# Designing a minibinder against a LysR-family transcriptional regulator

The target is a transcriptional regulator of the LysR family from an unclassified Halomonas; the chain shown may be one domain of it.

Target sequence: MTNIPTDLLRTFVTIKDLGGFTSAGELLGRSQPAISLQVKKLEEILNTKIFLRGSSLELTEDGEYLYESARNMLEINDQIIAKVKGDNVSGKVRLGIPNDFELAFLPKALRKLSRVYPNIIVEVD

Starting binder, the first parent: QLPFNSPEKKERYRKALKEALKLQKKLEGADPKAVEQAVKIFKKLGINVDEDDAKKNPKAAAALVKFLIRAMQ

Predicted structure:
């Protein structure tokens, strides 16, 4: 059975989200060569390229699939840790959001929060 | 997946995400300074986490901001 280390997935997602290997390295506390090695290990495990050649950070078709799937896997990983290691957290927090649609991720994030922490009340104004 | 089509908005979002990710370790412990810093980062994006509620319920606020940060990724 083939396993993908979650740290390799987190490195890949971070590179894409921050738009650079150097930026990801600064965040993750690793040199740019170490970040590049993690990407190479991930490509070796999957026997495919995930970034297009050249100076751009454009993803291959496999890289696009991996990005979306890795985000989902890391989310499940983080939810397991929060649920298993979490205290019985409670309380009310009011949240104001803008009227535009740029933040469509908010309703999904709030639903996921309520599943892990059912005693947190988020009041959206 | 995000509806930002402006390069300036994308860069502002990326910078906010980078700053927020630096706080994750301290947010695990609901550090009041880290919660306050995360609230300020989200305010720049138009997301207003109530500051008085965050002080009253720091663990709940920390959990909320951690889930918001995860969703930004």
């Amino acid at each position: 059975m083939t396993n993908i280390p979650t740290d390799l997935l987190r490195t890949f997602v971070t590179i894409k989200d921050l738009g650079g290997f150097t930026s990801a390295g600064e965040l993750l506390g690793r040199s740019q060569p170490a970040i590049s090695l993690q990407v190479k290990k991930l490509e070796e495990i999957l026997n495919t390229k995930i970034f297009l050649r050249g100076s751009s950070l454009e993803l291959t078709e496999d890289g696009e699939y991996l990005y979306e799937s890795a985000r989902n896997m890391l989310e499940i990983n983080d939810q397991i840790i929060a649920k298993v290691k979490g205290d019985n957290v409670s309380g009310k927090v009011r949240l104001g959001i803008p009227n535009d649609f740029e933040l469509a991720f908010l309703p999904k994030a709030l639903r996921k929060l309520s599943r892990v922490y059912p005693n947190i009340i988020v009041e959206v104004d | 997946q995000l509806p930002f089509n402006s390069p300036e908005k994308k860069e502002r979002y990326r910078k906010a995400l980078k700053e927020a990710l630096k706080l994750q370790k301290k947010l695990e412990g609901a550090d009041p300074k880290a919660v306050e810093q995360a609230v300020k980062i989200f305010k720049k994006l138009g997301i207003n986490v109530d500051e008085d509620d965050a002080k009253k319920n720091p663990k709940a606020a920390a959990a909320l901001v951690k889930f918001l940060i995860r969703a930004m990724q």

Every structure here, and every change in binding, was computed and not measured in a laboratory.

## G46S + D50E + K59R

These substitutions fell in two loop positions (46 and 50) and in helix 4 of the binder (59). Predicted binding was about the same as the parent's, so the parent stayed. G46 had only grazed target G96, I97 and P98; S46 settled against P98. D50 had paired with target R94 through both its backbone and its charge. E50 kept the backbone H-bond but lost the salt bridge, while R59 gained one with target D87 and still packed on V89. The exchange of one charge pair for another may explain the level result.

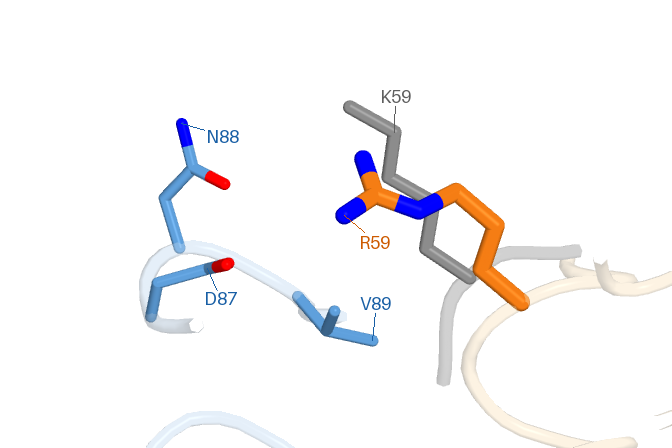
Close-up of K59R, with the old side chain in gray, the new one in orange and target residues D87, N88 and V89 in blue. These views use one predicted model apiece and draw its polar contacts as dashes; a bond that most other predictions lack is treated as absent in the text.

## D50N + A71G

Here the loop residue at 50 lost its charge and the helix 4 residue at 71 lost its methyl group. The modelled interface neither improved nor deteriorated noticeably, and the parent was kept. N50 held the backbone H-bond to R94 without the salt bridge. G71 made only marginal contact with target F105, where A71 had packed. I47 picked up target L95, while R70 lost its salt bridge with D78. The backbone H-bond that survived at 50 may matter more than the charge there.

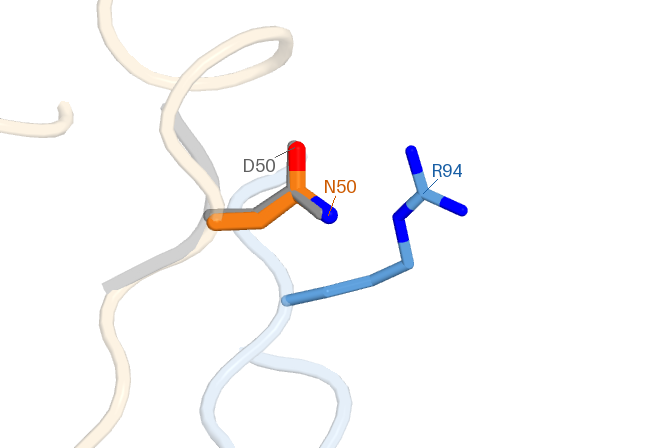
Close-up of D50N beside target residue R94.

## K10E + L68I

This mutant reversed a charge in helix 1 and reshaped an aliphatic side chain in helix 4. It was predicted to bind about as well as the parent, which remained in place. Neither K10 nor E10 had a steady target contact, which probably explains why the charge reversal mattered little. L68 had lightly touched F105, L106 and A109; I68 packed on L106. Nearby, Y13 and I47 gained contact with F105, and A71 with A109, yet these additions brought no predicted benefit.

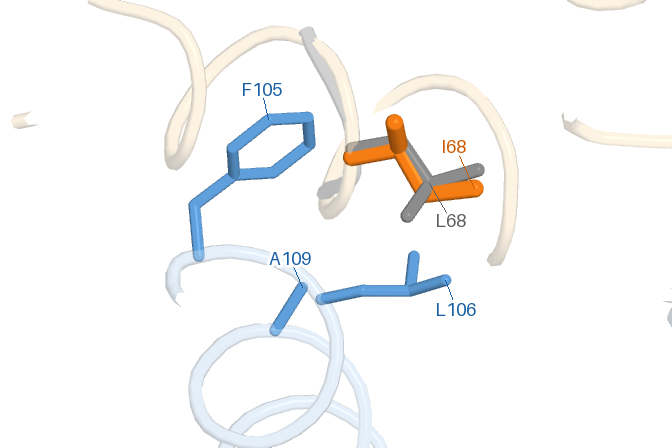
Close-up of L68I with target residues F105, L106 and A109.

## P3R + F4Y + I47S

All three substitutions were in binder loops. No clear change in binding was predicted, and the parent carried on. P3 had packed on target E102, but R3 found no steady partner, even though its charge is opposite. Position 4 was free of the target before and after. I47 had packed on L103; the small, polar S47 only skimmed L95, G96 and P98. The original contacts at 3 and 47 were probably minor ones, since losing them together cost so little.

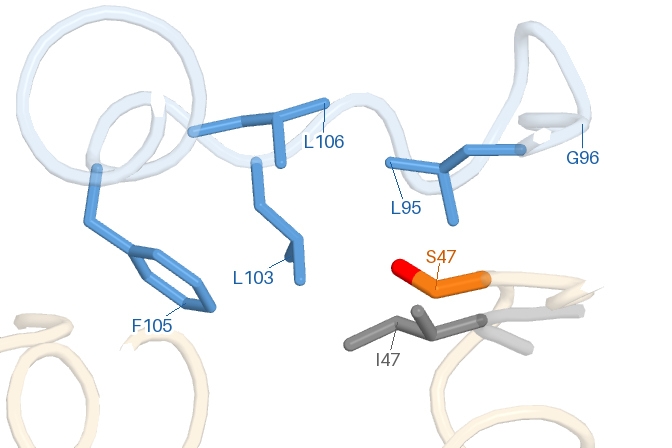
Close-up of I47S with target residues L95, G96, L103, F105 and L106.

## K18R + D52E

Both substitutions kept the charge, one in helix 1 and the other in helix 3. The complex was predicted to be about as stable as before, so neither was carried forward. K18 had packed on target L18, whereas R18 made only light contact with it. Position 52 had no steady contact in either version, and I47 lost its packing on L103. Like-for-like charge may account for the small effect.

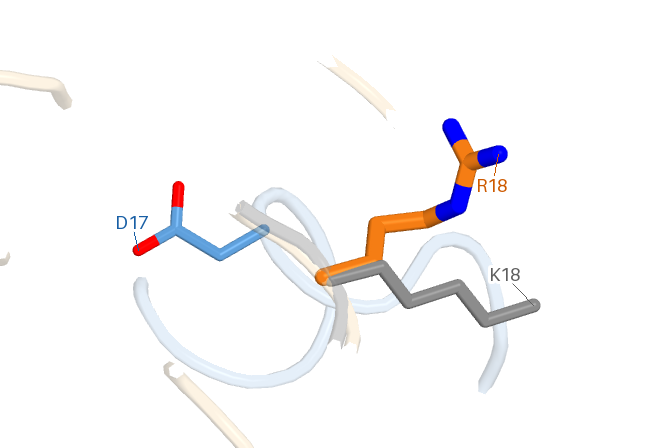
Close-up of K18R near target residue D17, with the old binder laid onto the new pose.

## R14K + A71E

This mutant changed one basic residue for another in helix 1 and placed an acid in helix 4. Predicted binding was again roughly level, and the parent was retained. The side chain of R14 had H-bonded to the backbone of target D17; K14 had no steady contact. E71 reached F105, K108, A109 and K112, forming a salt bridge with K112 but also lying close to the like-charged E75. That attraction and repulsion may have largely offset each other.

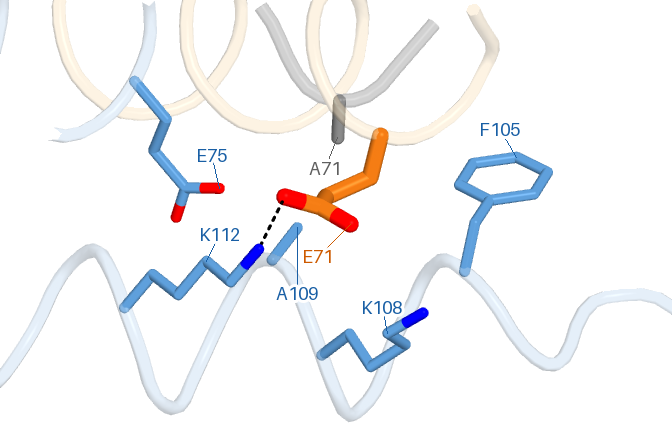
Close-up of A71E with target residues E75, F105, K108, A109 and K112.

## P3I + N57E + L68Q

Two loop residues and one in helix 4 were replaced. The mutant was predicted to be neither clearly stronger nor clearly weaker, and the parent stayed. I3 touched E102 only lightly. N57 had packed on target G91 and H-bonded through its side chain to the backbone of K92; E57 kept the packing and lost the H-bond. Q68 packed on L106, and Y13 gained L103. These small gains may have made up for the lost H-bond.

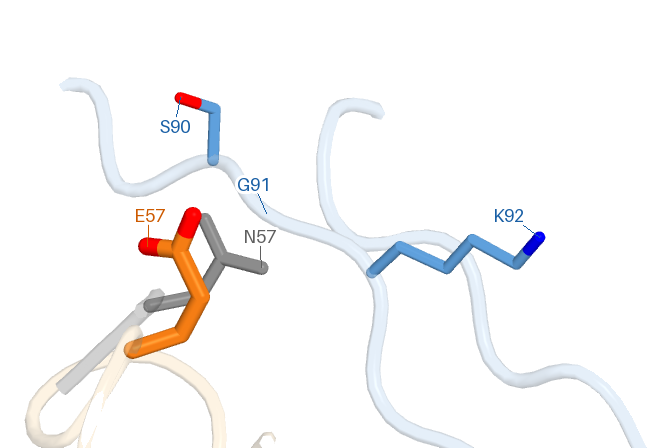
Close-up of N57E with target residues S90, G91 and K92.

## R14N + A60I

The helix 1 arginine was shortened to asparagine, and the helix 4 alanine was enlarged. Predicted binding hardly moved, leaving the parent unchanged. N14 lost the H-bond to the backbone of D17. I60 spread over V89, S90, G91, V93 and I120, where A60 had met only G91 and I120. But N57 lost both its contacts, with G91 and K92, and L64 lost L113. The bulkier side chain may have gained its own contacts at its neighbors' expense.

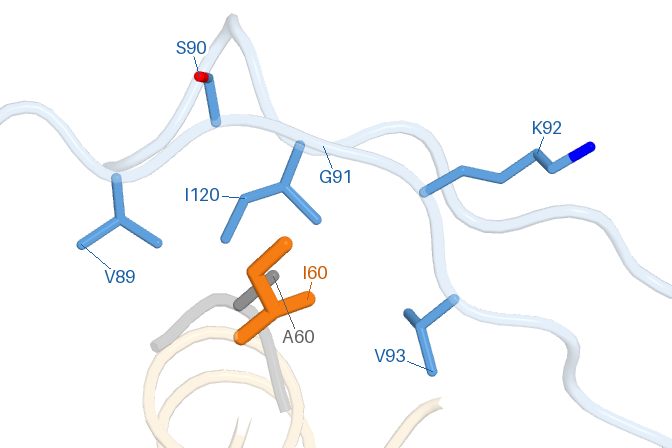
Close-up of A60I with target residues V89, S90, G91, K92, V93 and I120.

## R14Q + A71G

Helix 1 received a neutral side chain at 14, and helix 4 a glycine at 71. The predicted effect was negligible, so the parent was kept. Q14, like K14 and N14, did not hold the H-bond to D17. G71 only brushed F105, and R70 lost its salt bridge with D78. The H-bond from R14 is probably worth little on its own, as three different replacements lost it without a clear penalty.

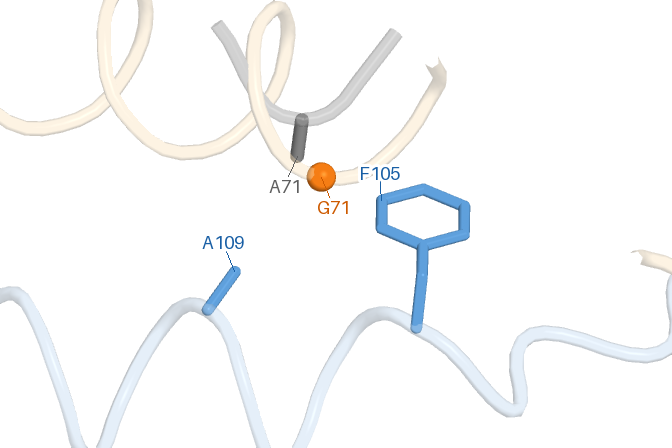
Close-up of A71G with target residues F105 and A109.

## F4L + V49A

Both substitutions trimmed hydrophobic side chains in loops. The modelled interface was about as good as the parent's, and the parent was retained. Position 4 still had no steady contact. V49 and A49 alike made only light contact with V93, R94 and L95, while I47 gained packing on F105. With so little change in contact at either site, a level result is unsurprising.

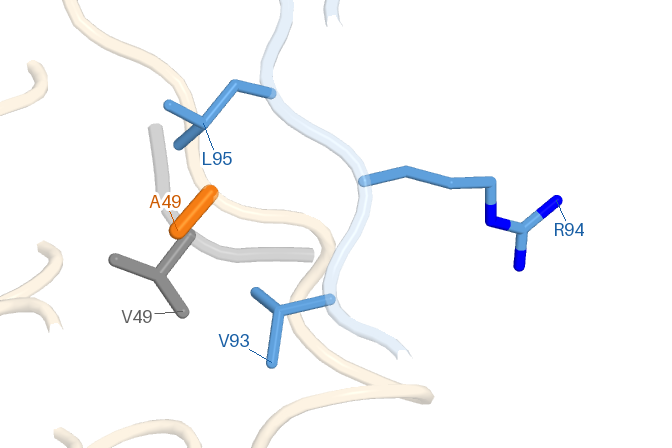
Close-up of V49A with target residues V93, R94 and L95.

## L2N + L64V + A71P

This mutant made a loop residue polar, shortened a helix 4 leucine and put proline at 71. Binding was predicted to be about the same, and the parent stayed. N2 lost L2's packing on F105, V64 kept V93 but lost L113, and P71 had no steady contact. Meanwhile P3 gained F101, F105 and a backbone-to-backbone H-bond with E102. Those new contacts may have compensated for the losses.

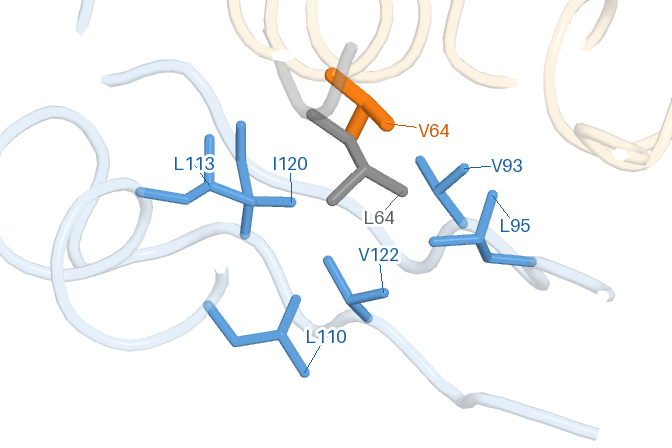
Close-up of L64V with target residues V93, L95, L110, L113, I120 and V122.

## I47N + D53E + N57G

The changes fell at loop positions 47 and 57 and at 53 in helix 3. This mutant was predicted to destabilize the complex severely, and it was dropped. The model no longer gave a dependable placement of the binder, so the new side chains' contacts cannot be read. In the parent, D53 packed on V93, H-bonded to the backbone of R94 and formed a salt bridge with R94. G57 has no side chain to replace the H-bond to K92, but N57E had lost that H-bond harmlessly, so its loss alone probably does not explain the collapse.

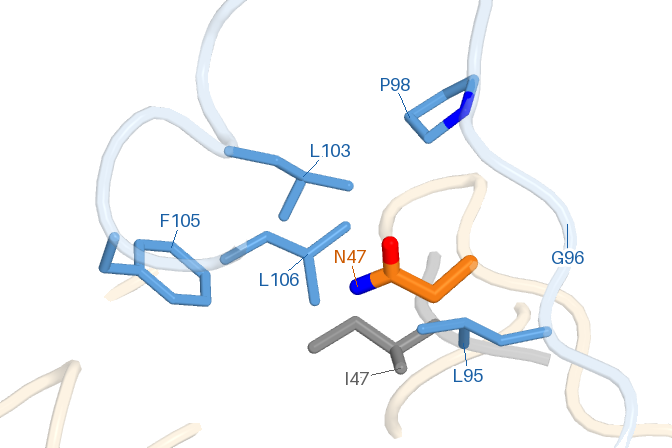
Close-up of I47N with target residues L95, G96, P98, L103, F105 and L106.

## K22H + D50L + A60L

One substitution was in helix 1, one in a loop and one in helix 4. Together they were predicted to impair binding, and the parent was kept. H22 packed on target L27, and L60 covered V89, G91, K92, V93 and I120. L50 kept the backbone H-bond to R94 but not the salt bridge. N57 moved its H-bond from the backbone of K92 to that of S90, and K59 lost V89. A hydrophobic side chain beside charged R94 may have been unfavorable, though the three effects cannot be separated.

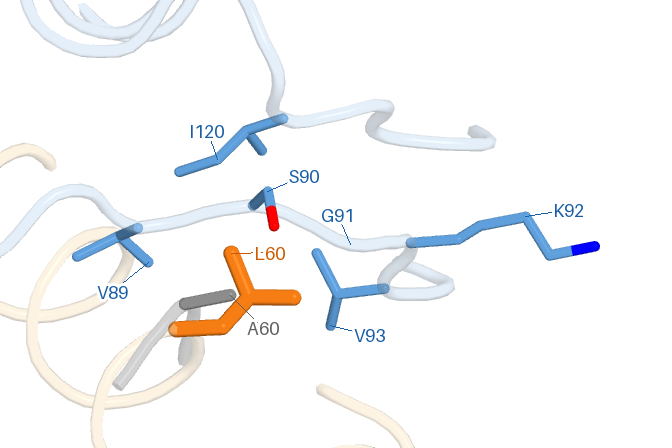
Close-up of A60L with target residues V89, S90, G91, K92, V93 and I120.

## Q1S + D50N + K66P

This mutant changed the first residue, the loop residue at 50 and a helix 4 lysine. It was predicted to improve binding, and all three substitutions were carried into a new parent. Positions 1 and 66 had no steady contact before or after. N50 again kept its backbone H-bond to R94 without the salt bridge. R70 gained an H-bond to N72 and packing on R71, despite the like charge, while I47 lost L103 and L64 lost V93 and L113. The contacts do not explain the gain, and D50N had made no clear difference alongside A71G.

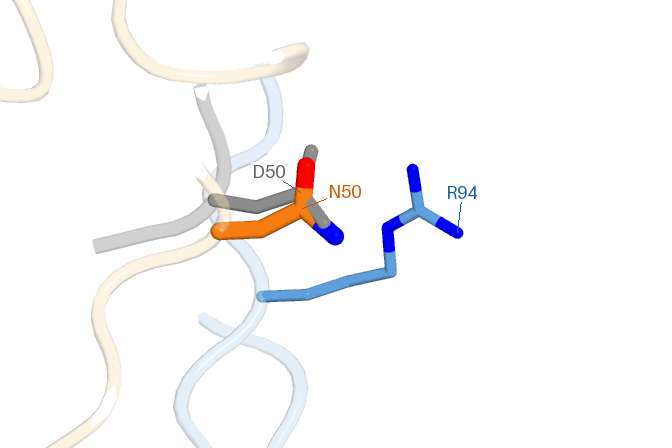
Close-up of D50N, as it appeared with Q1S and K66P, beside target residue R94.

## K18P + V49P + N50R

Two prolines, one in helix 1 and one in a loop, were joined by a new positive charge at 50. Predicted binding was weaker, so the parent with N50 stayed. P18 still packed on L18, and P49 on L95. R50 kept the backbone H-bond but brought its charge close to that of R94. D52 gained a salt bridge with R94, while D53 lost its packing there. Repulsion between the two arginines is a likely contributor, but the prolines may also have done harm.

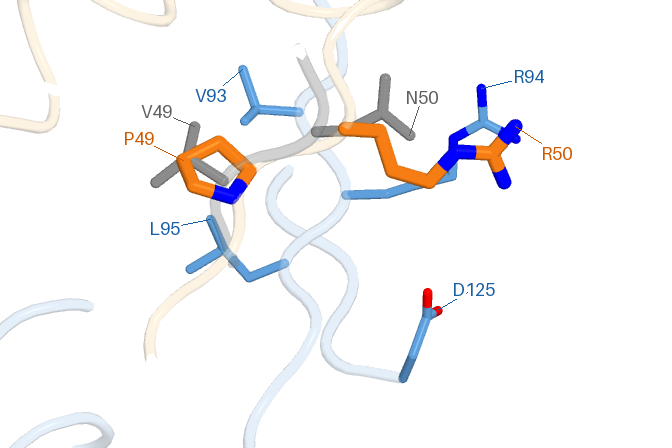
Close-up of N50R and V49P with target residues V93, R94, L95 and D125.

## D53N + N57M + F67L

Helix 3, a loop and helix 4 each received one substitution. The predicted loss of binding was large, and the parent was kept. The binder's placement became unreliable, so only the old contacts can be described. D53 had held R94 by charge and H-bond, N57 had met G91 and K92, and F67 had packed on K112, L113, V116 and Y117. Leucine is smaller and not aromatic, so it may have filled F67's place poorly; the share of each substitution is unknown.

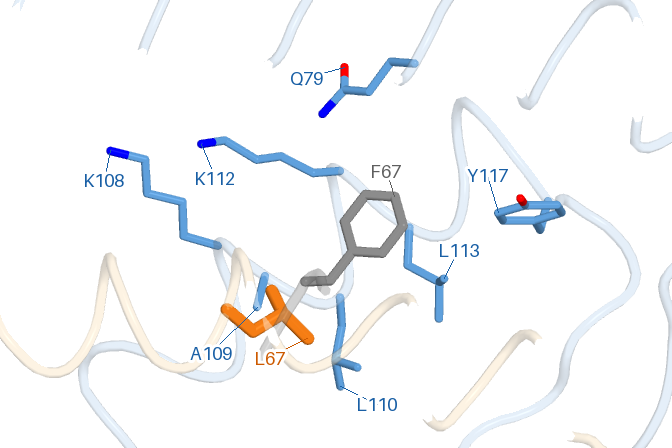
Close-up of F67L with target residues Q79, K108, A109, L110, K112, L113 and Y117, the variant laid onto the earlier design's pose.

## F4Y + D53E + R70K

Three conservative substitutions were made, in a loop, helix 3 and helix 4. The complex was nonetheless predicted to be far less stable, and the parent remained. Y4 lost F4's packing on F101. E53 kept the salt bridge with R94 but lost the H-bond to its backbone and the packing on K92, V93 and R94. K70 gave up the H-bond to N72 and the salt bridge with E75. Glutamate's extra length may suit position 53 poorly, although R70K could share the blame.

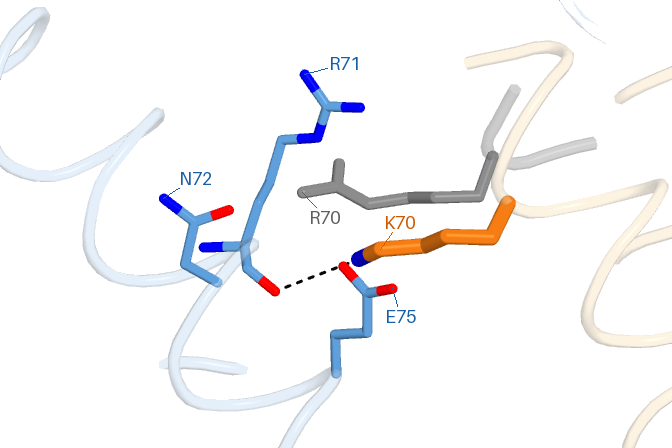
Close-up of R70K with target residues R71, N72 and E75.

## F4W + K22I + Q73E

The substitutions fell in a loop near the start of the chain, in helix 1 and in the loop at the end. Binding was predicted to be weaker, and the parent was kept. W4 exchanged F101 for E102 and F105. I22 kept light contact with L27 but lost L18. E73 formed a salt bridge with R71 yet lay near the like-charged E68, and R70 lost its contacts with N72 and E75. Repulsion from E68 may have contributed, but no single change can be blamed.

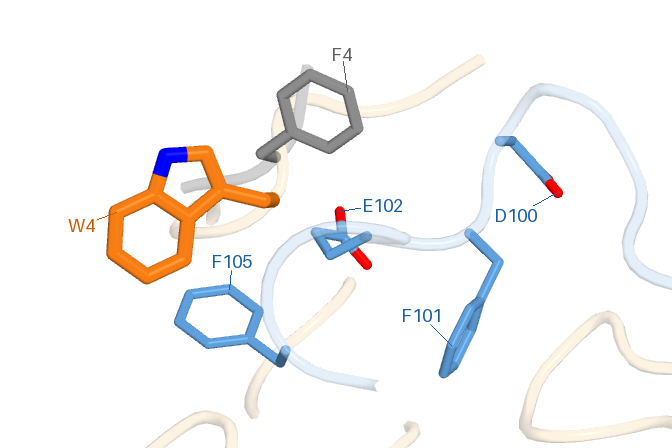
Close-up of F4W with target residues D100, F101, E102 and F105.

## K18R + L64M

One substitution was in helix 1 and one in helix 4. Predicted binding was stronger, and both were carried forward. R18 kept K18's packing on L18 and added a side-chain H-bond to the backbone of D17, a contact absent when K18R was paired with D52E. L64 had packed on L95 alone; M64 packed on V93, L95 and V122. Methionine's long, flexible, hydrophobic side chain probably suits this greasy patch, though the two contributions were not separated.

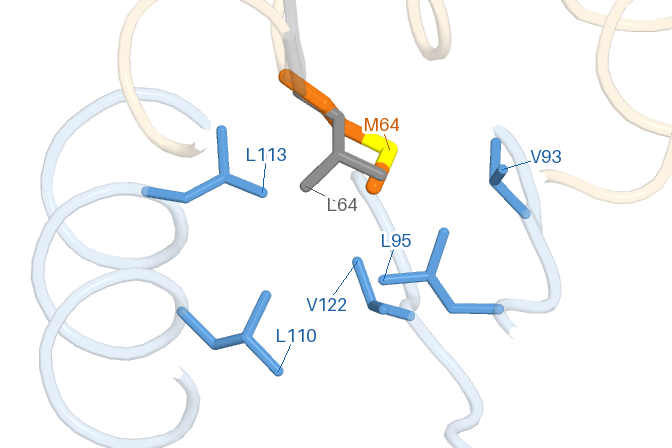
Close-up of L64M with target residues V93, L95, L110, L113 and V122.

## The final design

The best design overall was this last mutant, which carries Q1S, K18R, D50N, L64M and K66P. It was predicted to bind far better than the start.

Final binder: SLPFNSPEKKERYRKALREALKLQKKLEGADPKAVEQAVKIFKKLGINVNEDDAKKNPKAAAAMVPFLIRAMQ

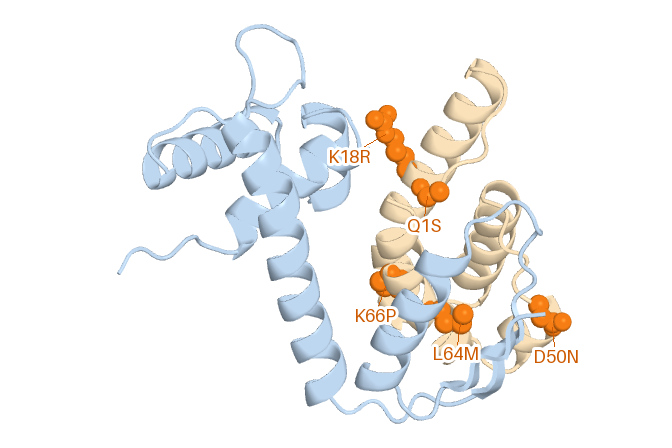
The whole final complex, with the target in pale blue, the binder in pale orange and the side chains that differ from the start as orange spheres.

## What this target wants from a binder

The predictions favor a binder that meets the target's exposed strand, G91 to G96, with polar groups and its neighboring hydrophobic surface with greasy ones. N48 and N50 make backbone H-bonds to G96 and R94. At 50, a small neutral asparagine served well, whereas the sets containing leucine or arginine were weaker. Aspartate at 53 looks most worth keeping: all three sets that replaced it, with glutamate or asparagine, fared far worse, though always alongside other changes. N57 is less certain, since glutamate was tolerated there, while glycine and methionine appeared only in sets that failed badly.

In helix 4, position 64 favors a hydrophobic side chain, with methionine reaching V93, L95 and V122. The aromatic F67 covers L113, V116 and Y117 and is best kept, though its one replacement was never tested alone. R70, between N72 and E75, also looks worth keeping, with the same doubt. In helix 1, arginine at 18 can reach the backbone of D17.

Positions 14, 68 and 71 tolerated every replacement tried, so they are reasonable places to vary. The predictions advise against adding positive charge beside R94, and against assuming that more contacts mean stronger binding: A60I gained several with no clear benefit.